Client: The target is a DUF6869 domain-containing protein from Xanthomonas: MEDSIDIETWANAFIELNSIEQEIDTDHPLWWAVERTFHALRRDHAEDLWDFVLFVLGRRPNERVLSCLAAGPLEDLIAYDGKYFIDRIELLVLHDPAFKHLIGGVWQNQTPPDIWNRIEQCRGTAW

The starting binder is: PTFAELEAMANDVLEKAKDINDPEVQTSVDKIQFSLREKDEPERALRFFDGAIERLEALVERAQ

A model of the two together, with the target as the first chain:
Amino acid sequence: MEDSIDIETWANAFIELNSIEQEIDTDHPLWWAVERTFHALRRDHAEDLWDFVLFVLGRRPNERVLSCLAAGPLEDLIAYDGKYFIDRIELLVLHDPAFKHLIGGVWQNQTPPDIWNRIEQCRGTAW
Amino acid sequence: PTFAELEAMANDVLEKAKDINDPEVQTSVDKIQFSLREKDEPERALRFFDGAIERLEALVERAQ
């Protein structure tokens, strides 16, 4: 995985891969975009992953991409680094209807109860 | 559960999920496949597995 690939290129690849109904194949030329979301779980990469989530959301992609974004990187950020992002998440839910919709796809998973309670207090419909 | 038990559960669920065309299923499959490659860090791999396997099992049941 090449760390010099900018967030826009990464986001565009993620969107292209996940926007259509297709068989899932780890040999797909764009699968690296999904793989990079998994590598970014360390704190220094968590800010890049956060920016990635927001960039993808900002492109207003279809519901298939939103499902992947919520169940993948957004859920992982909340589960493993939620204390660093929860204030930002609450503000976005308040001011960005698209983000409020997105966070409805997040499951608690490993999220600490204090962070998860705040997620539940601010989000709307879970889907 | 041990890593070996999780790996056996993962392989079973991955086989059941391979033809399901649901983005949440695909995301969970991707997490499991990535985690299986992280053999150098078995305790970290186990943490990734539990959530992904639980979601995938629930989604496979919903699809049936």
């Amino acid at each position: 995985m090449e760390d010099s690939i900018d967030i826009e290129t990464w986001a565009n690849a993620f969107i292209e891969l996940n926007s259509i109904e297709q068989e899932i194949d780890t040999d797909h030329p764009l699968w690296w975009a999904v793989e990079r979301t998994f590598h970014a779980l360390r704190r220094d990469h968590a800010e890049d992953l956060w920016d990635f989530v927001l960039f993808v959301l900002g492109r207003r992609p279809n519901e298939r991409v939103l499902s992947c974004l919520a169940a993948g990187p957004l859920e992982d950020l909340i589960a493993y680094d939620g204390k660093y992002f929860i204030d930002r998440i609450e503000l976005l839910v308040l001011h960005d209807p698209a983000f409020k919709h997105l966070i409805g796809g997040v499951w608690q998973n490993q999220t600490p109860p204090d962070i998860w309670n705040r997620i539940e207090q601010c989000r709307g419909t879970a889907w | 559960p041990t890593f070996a038990e999780l790996e056996a559960m993962a392989n079973d669920v991955l086989e059941k999920a391979k033809d399901i065309n649901d983005p949440e299923v695909q995301t969970s499959v991707d997490k499991i496949q990535f985690s299986l490659r992280e053999k150098d860090e078995p305790e970290r791999a186990l943490r990734f597995f539990d959530g992904a396997i639980e979601r995938l099992e629930a989604l496979v049941e919903r699809a049936q």

Consultant: All structures and outcomes here are computed predictions, with no experimental check.

Client: In the binder's second helix, Glu24 grazes the target and Gln26 rests against target Ile24. Can p.Glu24Pro/p.Gln26Arg be regarded as beneficial?

Consultant: Yes, it is predicted to be, and it becomes the current lead. Pro24 settles against target Ser67 and Ala71. Arg26, despite nearing the target's like-charged Arg64, hydrogen-bonds to the target backbone at Leu17, Ile20, Glu21 and Gln22. Arginine's reach plausibly suits these carbonyls, but neither change is tested alone.

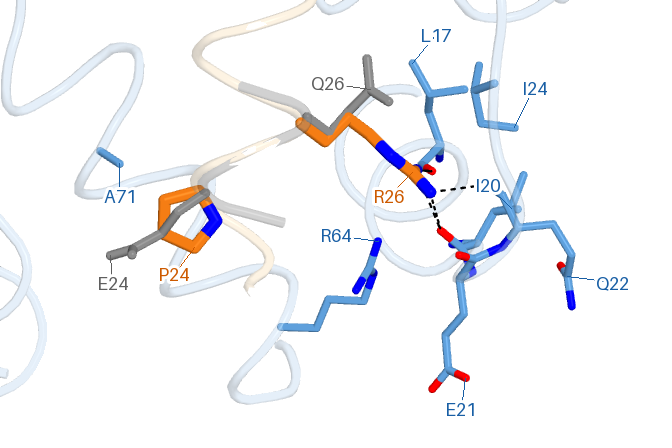
Changes p.Glu24Pro/p.Gln26Arg, with old side chains gray, new ones orange, and target residues, including Ile20, Gln22 and Ala71, blue. Throughout, dashed lines are the polar contacts of just the one model drawn; only those that persist from model to model count as bonds in the text.

Client: Binder Arg55, in the third helix, forms a salt bridge with target Glu75 and touches Ala71, Trp107 and the Gly105 backbone. How would binding shift with p.Arg55Met?

Consultant: It is predicted to weaken. Met55 keeps only target Trp107, and losing the charge pair and backbone hydrogen bond may be the cost.

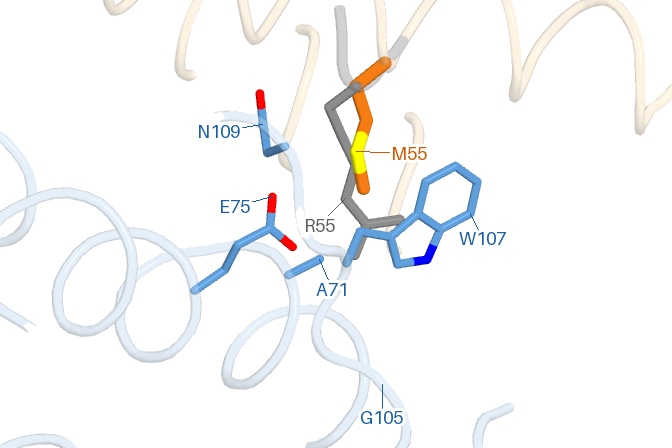
Change p.Arg55Met beside target Glu75 and Trp107.

Client: Is p.Arg55Gln, replacing that same arginine with a polar residue, an improvement or a regression?

Consultant: A predicted regression. Gln55 hydrogen-bonds to target Glu75, Asn109 and the Ala71 backbone, but these neutral bonds apparently cannot replace the salt bridge and Trp107 contact here.

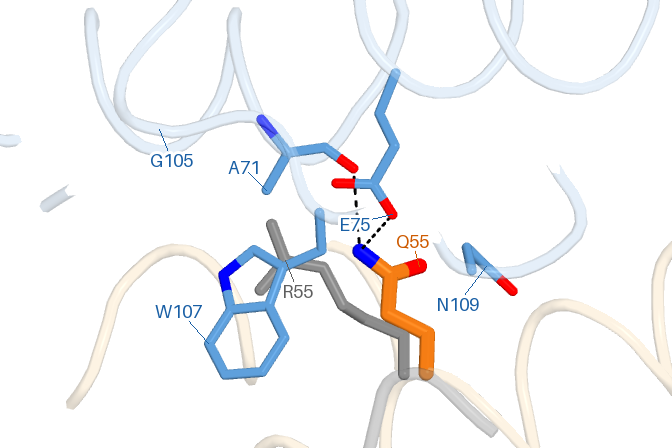
Change p.Arg55Gln among target Ala71, Glu75 and Asn109.

Client: Near the binder's end, Arg62 lies against target Trp107 and bonds to the Trp127 backbone. Is p.Arg62Tyr likely to hurt?

Consultant: Yes, it is expected to hurt. Tyr62 finds no lasting contact, suggesting that a rigid ring cannot reach where flexible arginine does.

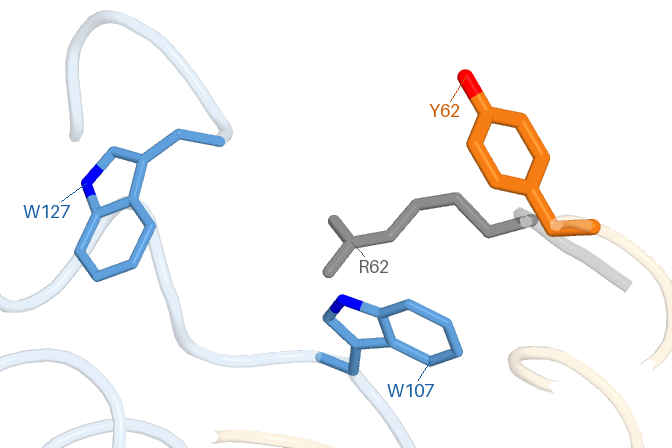
Change p.Arg62Tyr with target Trp107 and Trp127.

Client: Binder Lys31, midway along the second helix, touches target Phe38 and pairs with Asp76. Can p.Lys31Tyr out-bind the current lead?

Consultant: No, it is predicted to fall far short, with no reliable placement on the target. Tyrosine removes the charge facing target Asp76 and may also be too bulky.

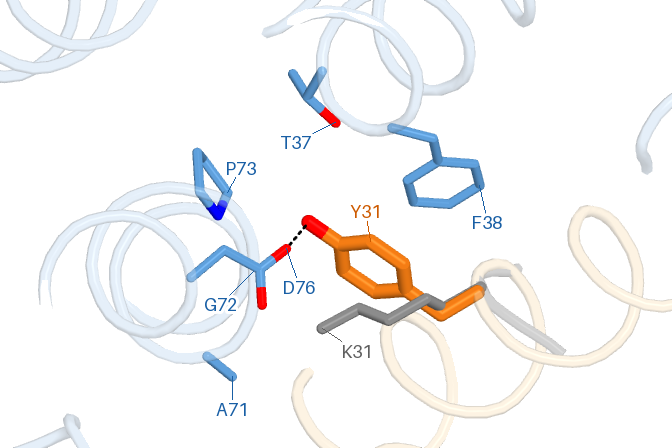
Change p.Lys31Tyr with target Phe38 and Asp76.

Client: Binder Phe34 contacts target Glu35, Phe38 and His39, while binder Ala58 and Leu59 meet target Trp107. Can p.Phe34Gln/p.Ala58Tyr/p.Leu59Tyr be considered beneficial?

Consultant: No, it is predicted to be severely detrimental, and no convincing bound arrangement emerges. Lost aromatic packing or crowding at target Trp107 could each be responsible.

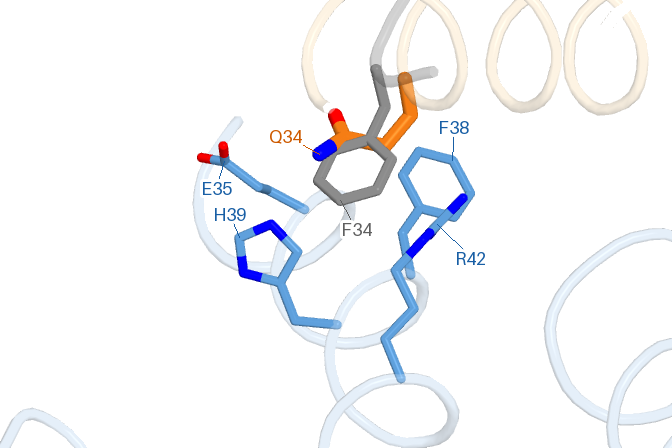
Change p.Phe34Gln with target Glu35, Phe38 and His39.

Client: In the binder's third helix, Arg44 touches target Arg42 and bonds to its backbone, while Arg55 pairs with target Glu75. How would binding shift with p.Arg44Phe/p.Arg55Asn?

Consultant: It is expected to hold about level, so the current lead stays. Phe44 covers target Leu41 and Arg42, and Asn55 hydrogen-bonds to target Glu75 and Asn109. New hydrophobic contact may offset the lost salt bridge, though the effects cannot be separated.

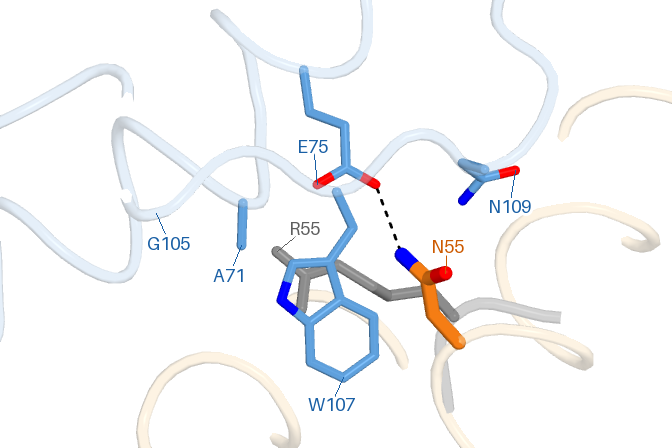
Change p.Arg55Asn near target Glu75 and Asn109.

Client: Binder Gln33, in the second helix, touches Thr26 in a target loop. Is p.Gln33Lys an improvement or a regression?

Consultant: A predicted improvement, and it is carried forward. Lys33 keeps that contact, adding a salt bridge to target Glu23 and a hydrogen bond to the Ile24 backbone. Positive charge seems to suit this acidic loop.

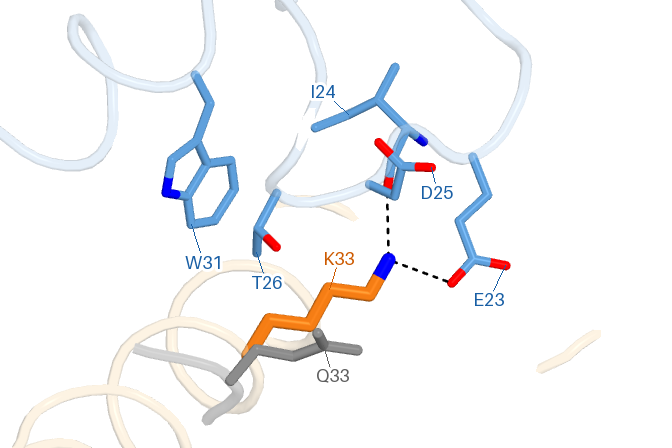
Change p.Gln33Lys beside target Glu23, Ile24 and Thr26.

Client: Binder Arg47, in the third helix, leans on target Tyr80. Is p.Arg47Trp likely to hurt?

Consultant: No, it is predicted to help, and this mutant becomes the current lead. Trp47 spreads across target Leu41, Asp76, Ala79, Tyr80 and Gln110, its backbone hydrogen-bonding to Gln110. The broad ring probably buries more of this partly hydrophobic patch.

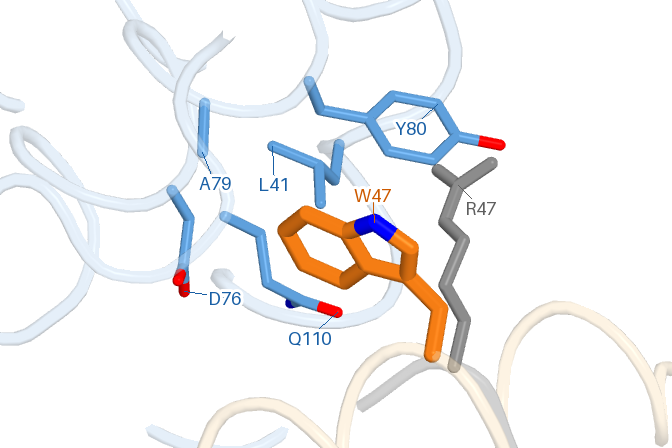
Change p.Arg47Trp among target Leu41, Tyr80 and Gln110.

Client: Binder Phe34 sits against target Glu35, Phe38 and His39, while binder Glu38 and Asp50 skim target His39 and Gln110, respectively. Can p.Phe34Ile/p.Glu38Tyr/p.Asp50Asn out-bind the current lead?

Consultant: No, its predicted binding falls far short. Ile34 trades target His39 for Trp31, Tyr38 hydrogen-bonds to target His39, and Asn50 stays peripheral. Binder Lys33 also loses its salt bridge. Removing the Phe34 ring is a plausible cause, but is not isolated.

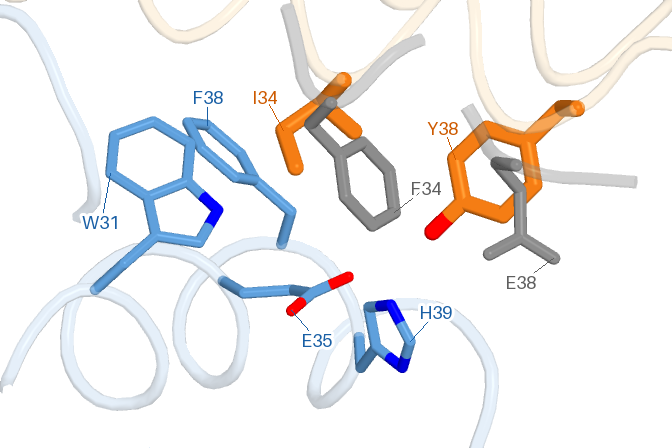
Changes p.Phe34Ile/p.Glu38Tyr near target Trp31, Phe38 and His39.

Client: Binder Trp47 covers the patch around target Tyr80. Can p.Trp47Glu be regarded as beneficial?

Consultant: No, it is predicted to be detrimental. Glu47 only brushes target Tyr80 and Gln110, so lost packing is the likely cost.

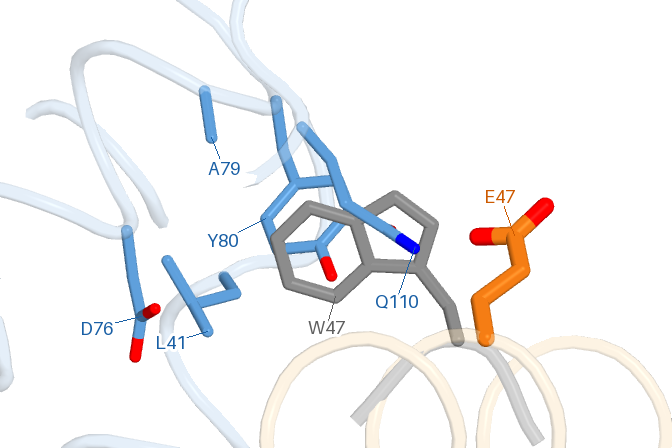
Change p.Trp47Glu near target Tyr80 and Gln110.

Client: How would binding shift with p.Trp47Phe, keeping a ring on that patch?

Consultant: It is expected to weaken. Phe47 retains the same partners, so its contacts do not readily explain this. The smaller ring may bury less surface, and binder Arg62 loses its hold on target Trp107 and Trp127.

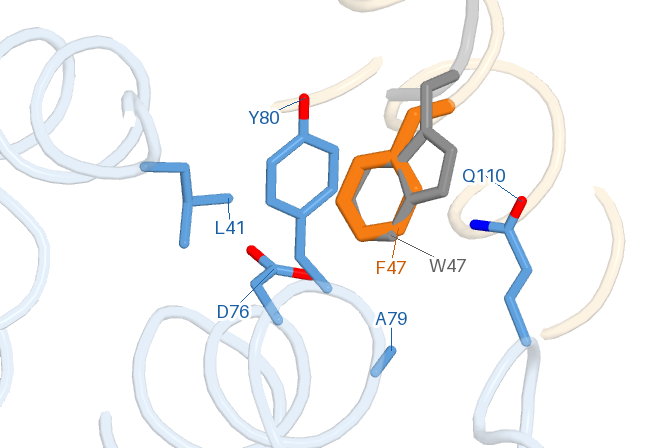
Change p.Trp47Phe among target Leu41, Ala79 and Tyr80.

Client: Is p.Trp47Asn, at the same site, an improvement or a regression?

Consultant: A regression, as modelled. Asn47 offers only a hydrogen bond from its backbone to target Tyr80, its side chain probably being too short to cover the patch.

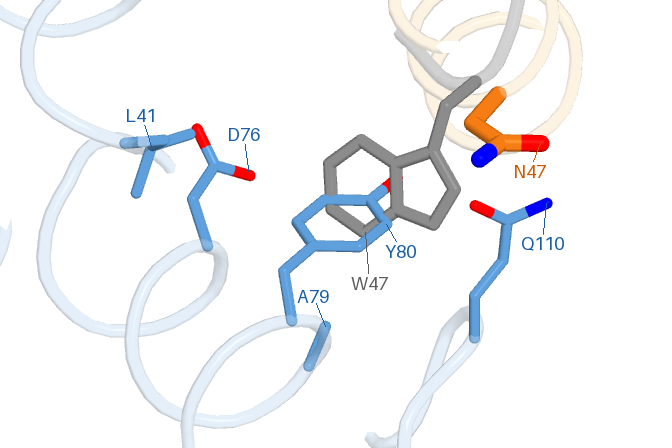
Change p.Trp47Asn with target Leu41 and Tyr80.

Client: Binder Pro23, early in the second helix, meets target Arg64 and Ser67, and binder Leu59 meets target Trp107. Is p.Pro23Ile/p.Leu59Lys likely to hurt?

Consultant: Yes, it is predicted to hurt badly. Ile23 touches target Ser67 and Cys68, and Lys59 still reaches target Trp107, but binder Arg26, Asp30 and Trp47 each shed contact. The binder may sit differently, though these losses hardly explain so large a drop.

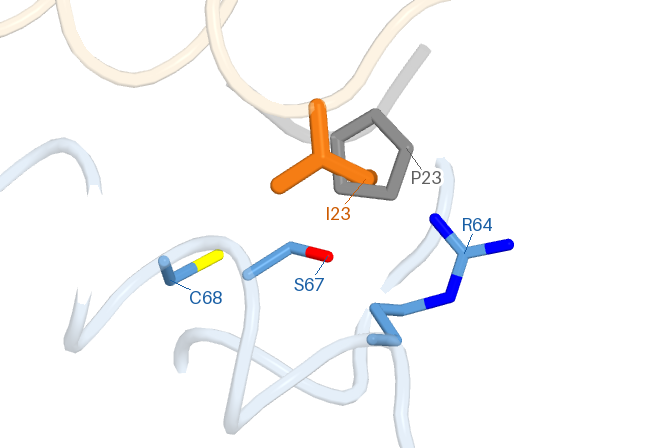
Change p.Pro23Ile beside target Arg64, Ser67 and Cys68.

Client: Binder Arg37 hydrogen-bonds to target Thr26, and binder Arg44 lies against the target's like-charged Arg42. Can p.Arg37Gly/p.Arg44Glu out-bind the current lead?

Consultant: No, it is expected to fall short. Glu44 touches target Arg42 without a salt bridge, Gly37 holds nothing, and binder Trp47 loses part of its patch. Glycine may also loosen the second helix.

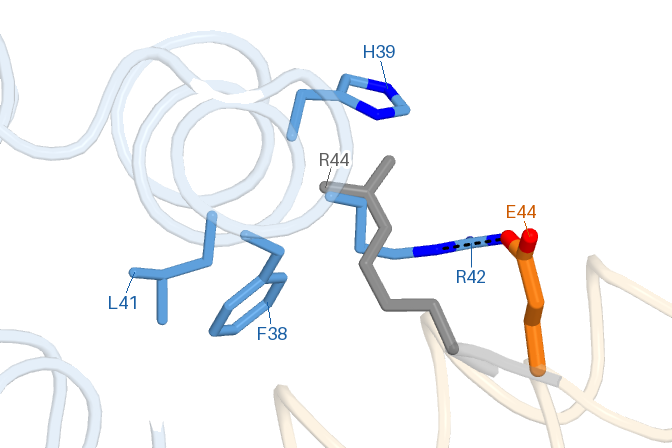
Change p.Arg44Glu beside target Leu41 and Arg42.

Client: With binder Arg44 against target Arg42 and binder Trp47 over the target's Tyr80 patch, can p.Arg44Glu/p.Trp47Arg be considered beneficial?

Consultant: No, it is predicted to be strongly detrimental. Glu44 now forms a salt bridge with target Arg42, but Arg47 reaches only target Tyr80. The charge pair apparently cannot repay the packing lost here and along the binder's second helix.

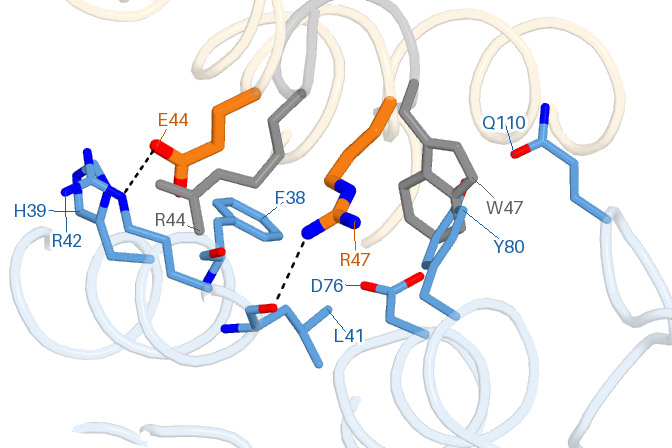
Changes p.Arg44Glu/p.Trp47Arg near target Arg42 and Tyr80.

Client: How would binding shift with p.Trp47Lys on that same patch?

Consultant: It is predicted to weaken. Lys47 touches only target Tyr80 and makes no salt bridge with Asp76. A slender chain seems a poor substitute for the ring.

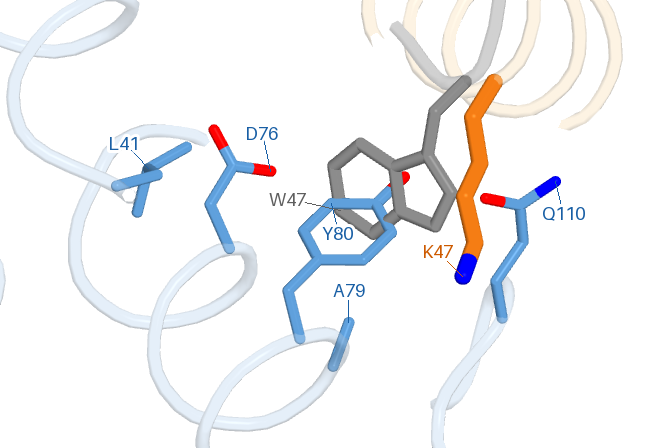
Change p.Trp47Lys with target Asp76 and Tyr80.

Client: Binder Thr27, in the second helix, grazes target Cys68, Ala71 and Gly72, while binder Arg44 and Trp47 meet target Arg42 and the Tyr80 patch. Is p.Thr27Val/p.Arg44Gln/p.Trp47Glu an improvement or a regression?

Consultant: A predicted improvement, and all three changes are kept. Val27 nestles against target Cys68 and Ala71, and Glu47 touches target Tyr80. Gln44 meets target Arg42, which gains a salt bridge with binder Asp40. Since p.Trp47Glu alone is unfavorable, hydrophobic contact at 27, relieved repulsion at 44, or both probably compensate.

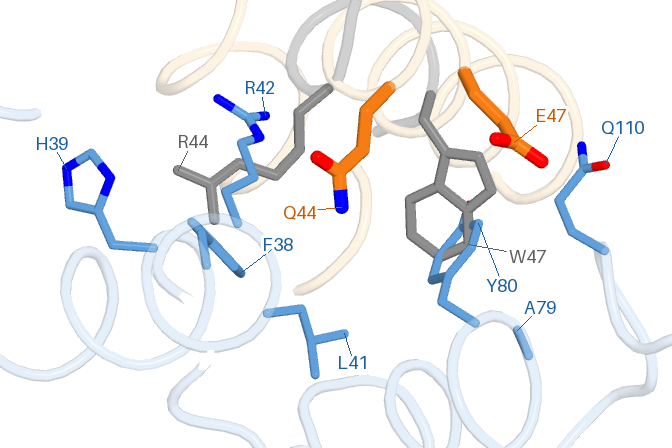
Changes p.Arg44Gln/p.Trp47Glu near target Arg42 and Tyr80.

Client: Which design is best overall?

Consultant: That mutant, which is predicted to bind far better than the start. It carries p.Glu24Pro/p.Gln26Arg/p.Thr27Val/p.Gln33Lys/p.Arg44Gln/p.Arg47Glu: PTFAELEAMANDVLEKAKDINDPPVRVSVDKIKFSLREKDEPEQALEFFDGAIERLEALVERAQ

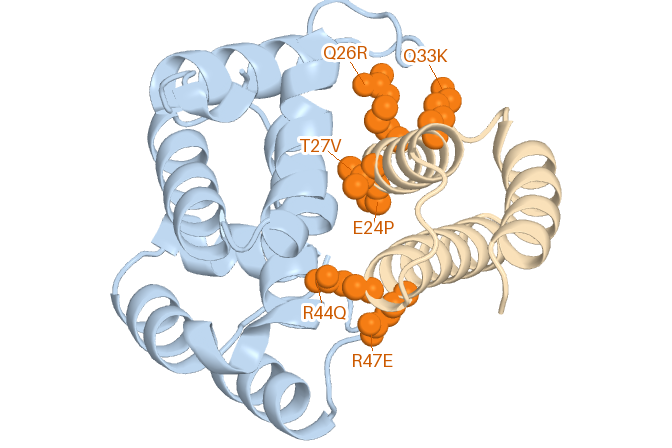
The final complex, with the target pale blue, the binder pale orange, and side chains differing from the start as orange spheres.

Client: What does this target want from a binder?

Consultant: The predictions favor positive side chains facing its acidic residues: binder Lys31, Lys33 and Arg55 opposite target Asp76, Glu23 and Glu75, respectively. They also favor binder Arg62 against target Trp107. With less certainty, because the changes come in groups, they favor binder Arg26 bonding to the target's loop backbone, compact nonpolar residues at 24 and 27 by target Ala71, phenylalanine at 34 against target Phe38, and a neutral residue at 44 beside target Arg42.

At binder position 47, tryptophan beats every single replacement tried, although the best design carries glutamate alongside Val27 and Gln44. The predictions argue against tyrosine at 31 or 62, against removing the charge at 55 on its own, and against the combinations tried that replace binder Pro23, Phe34, Arg37, Ala58 or Leu59.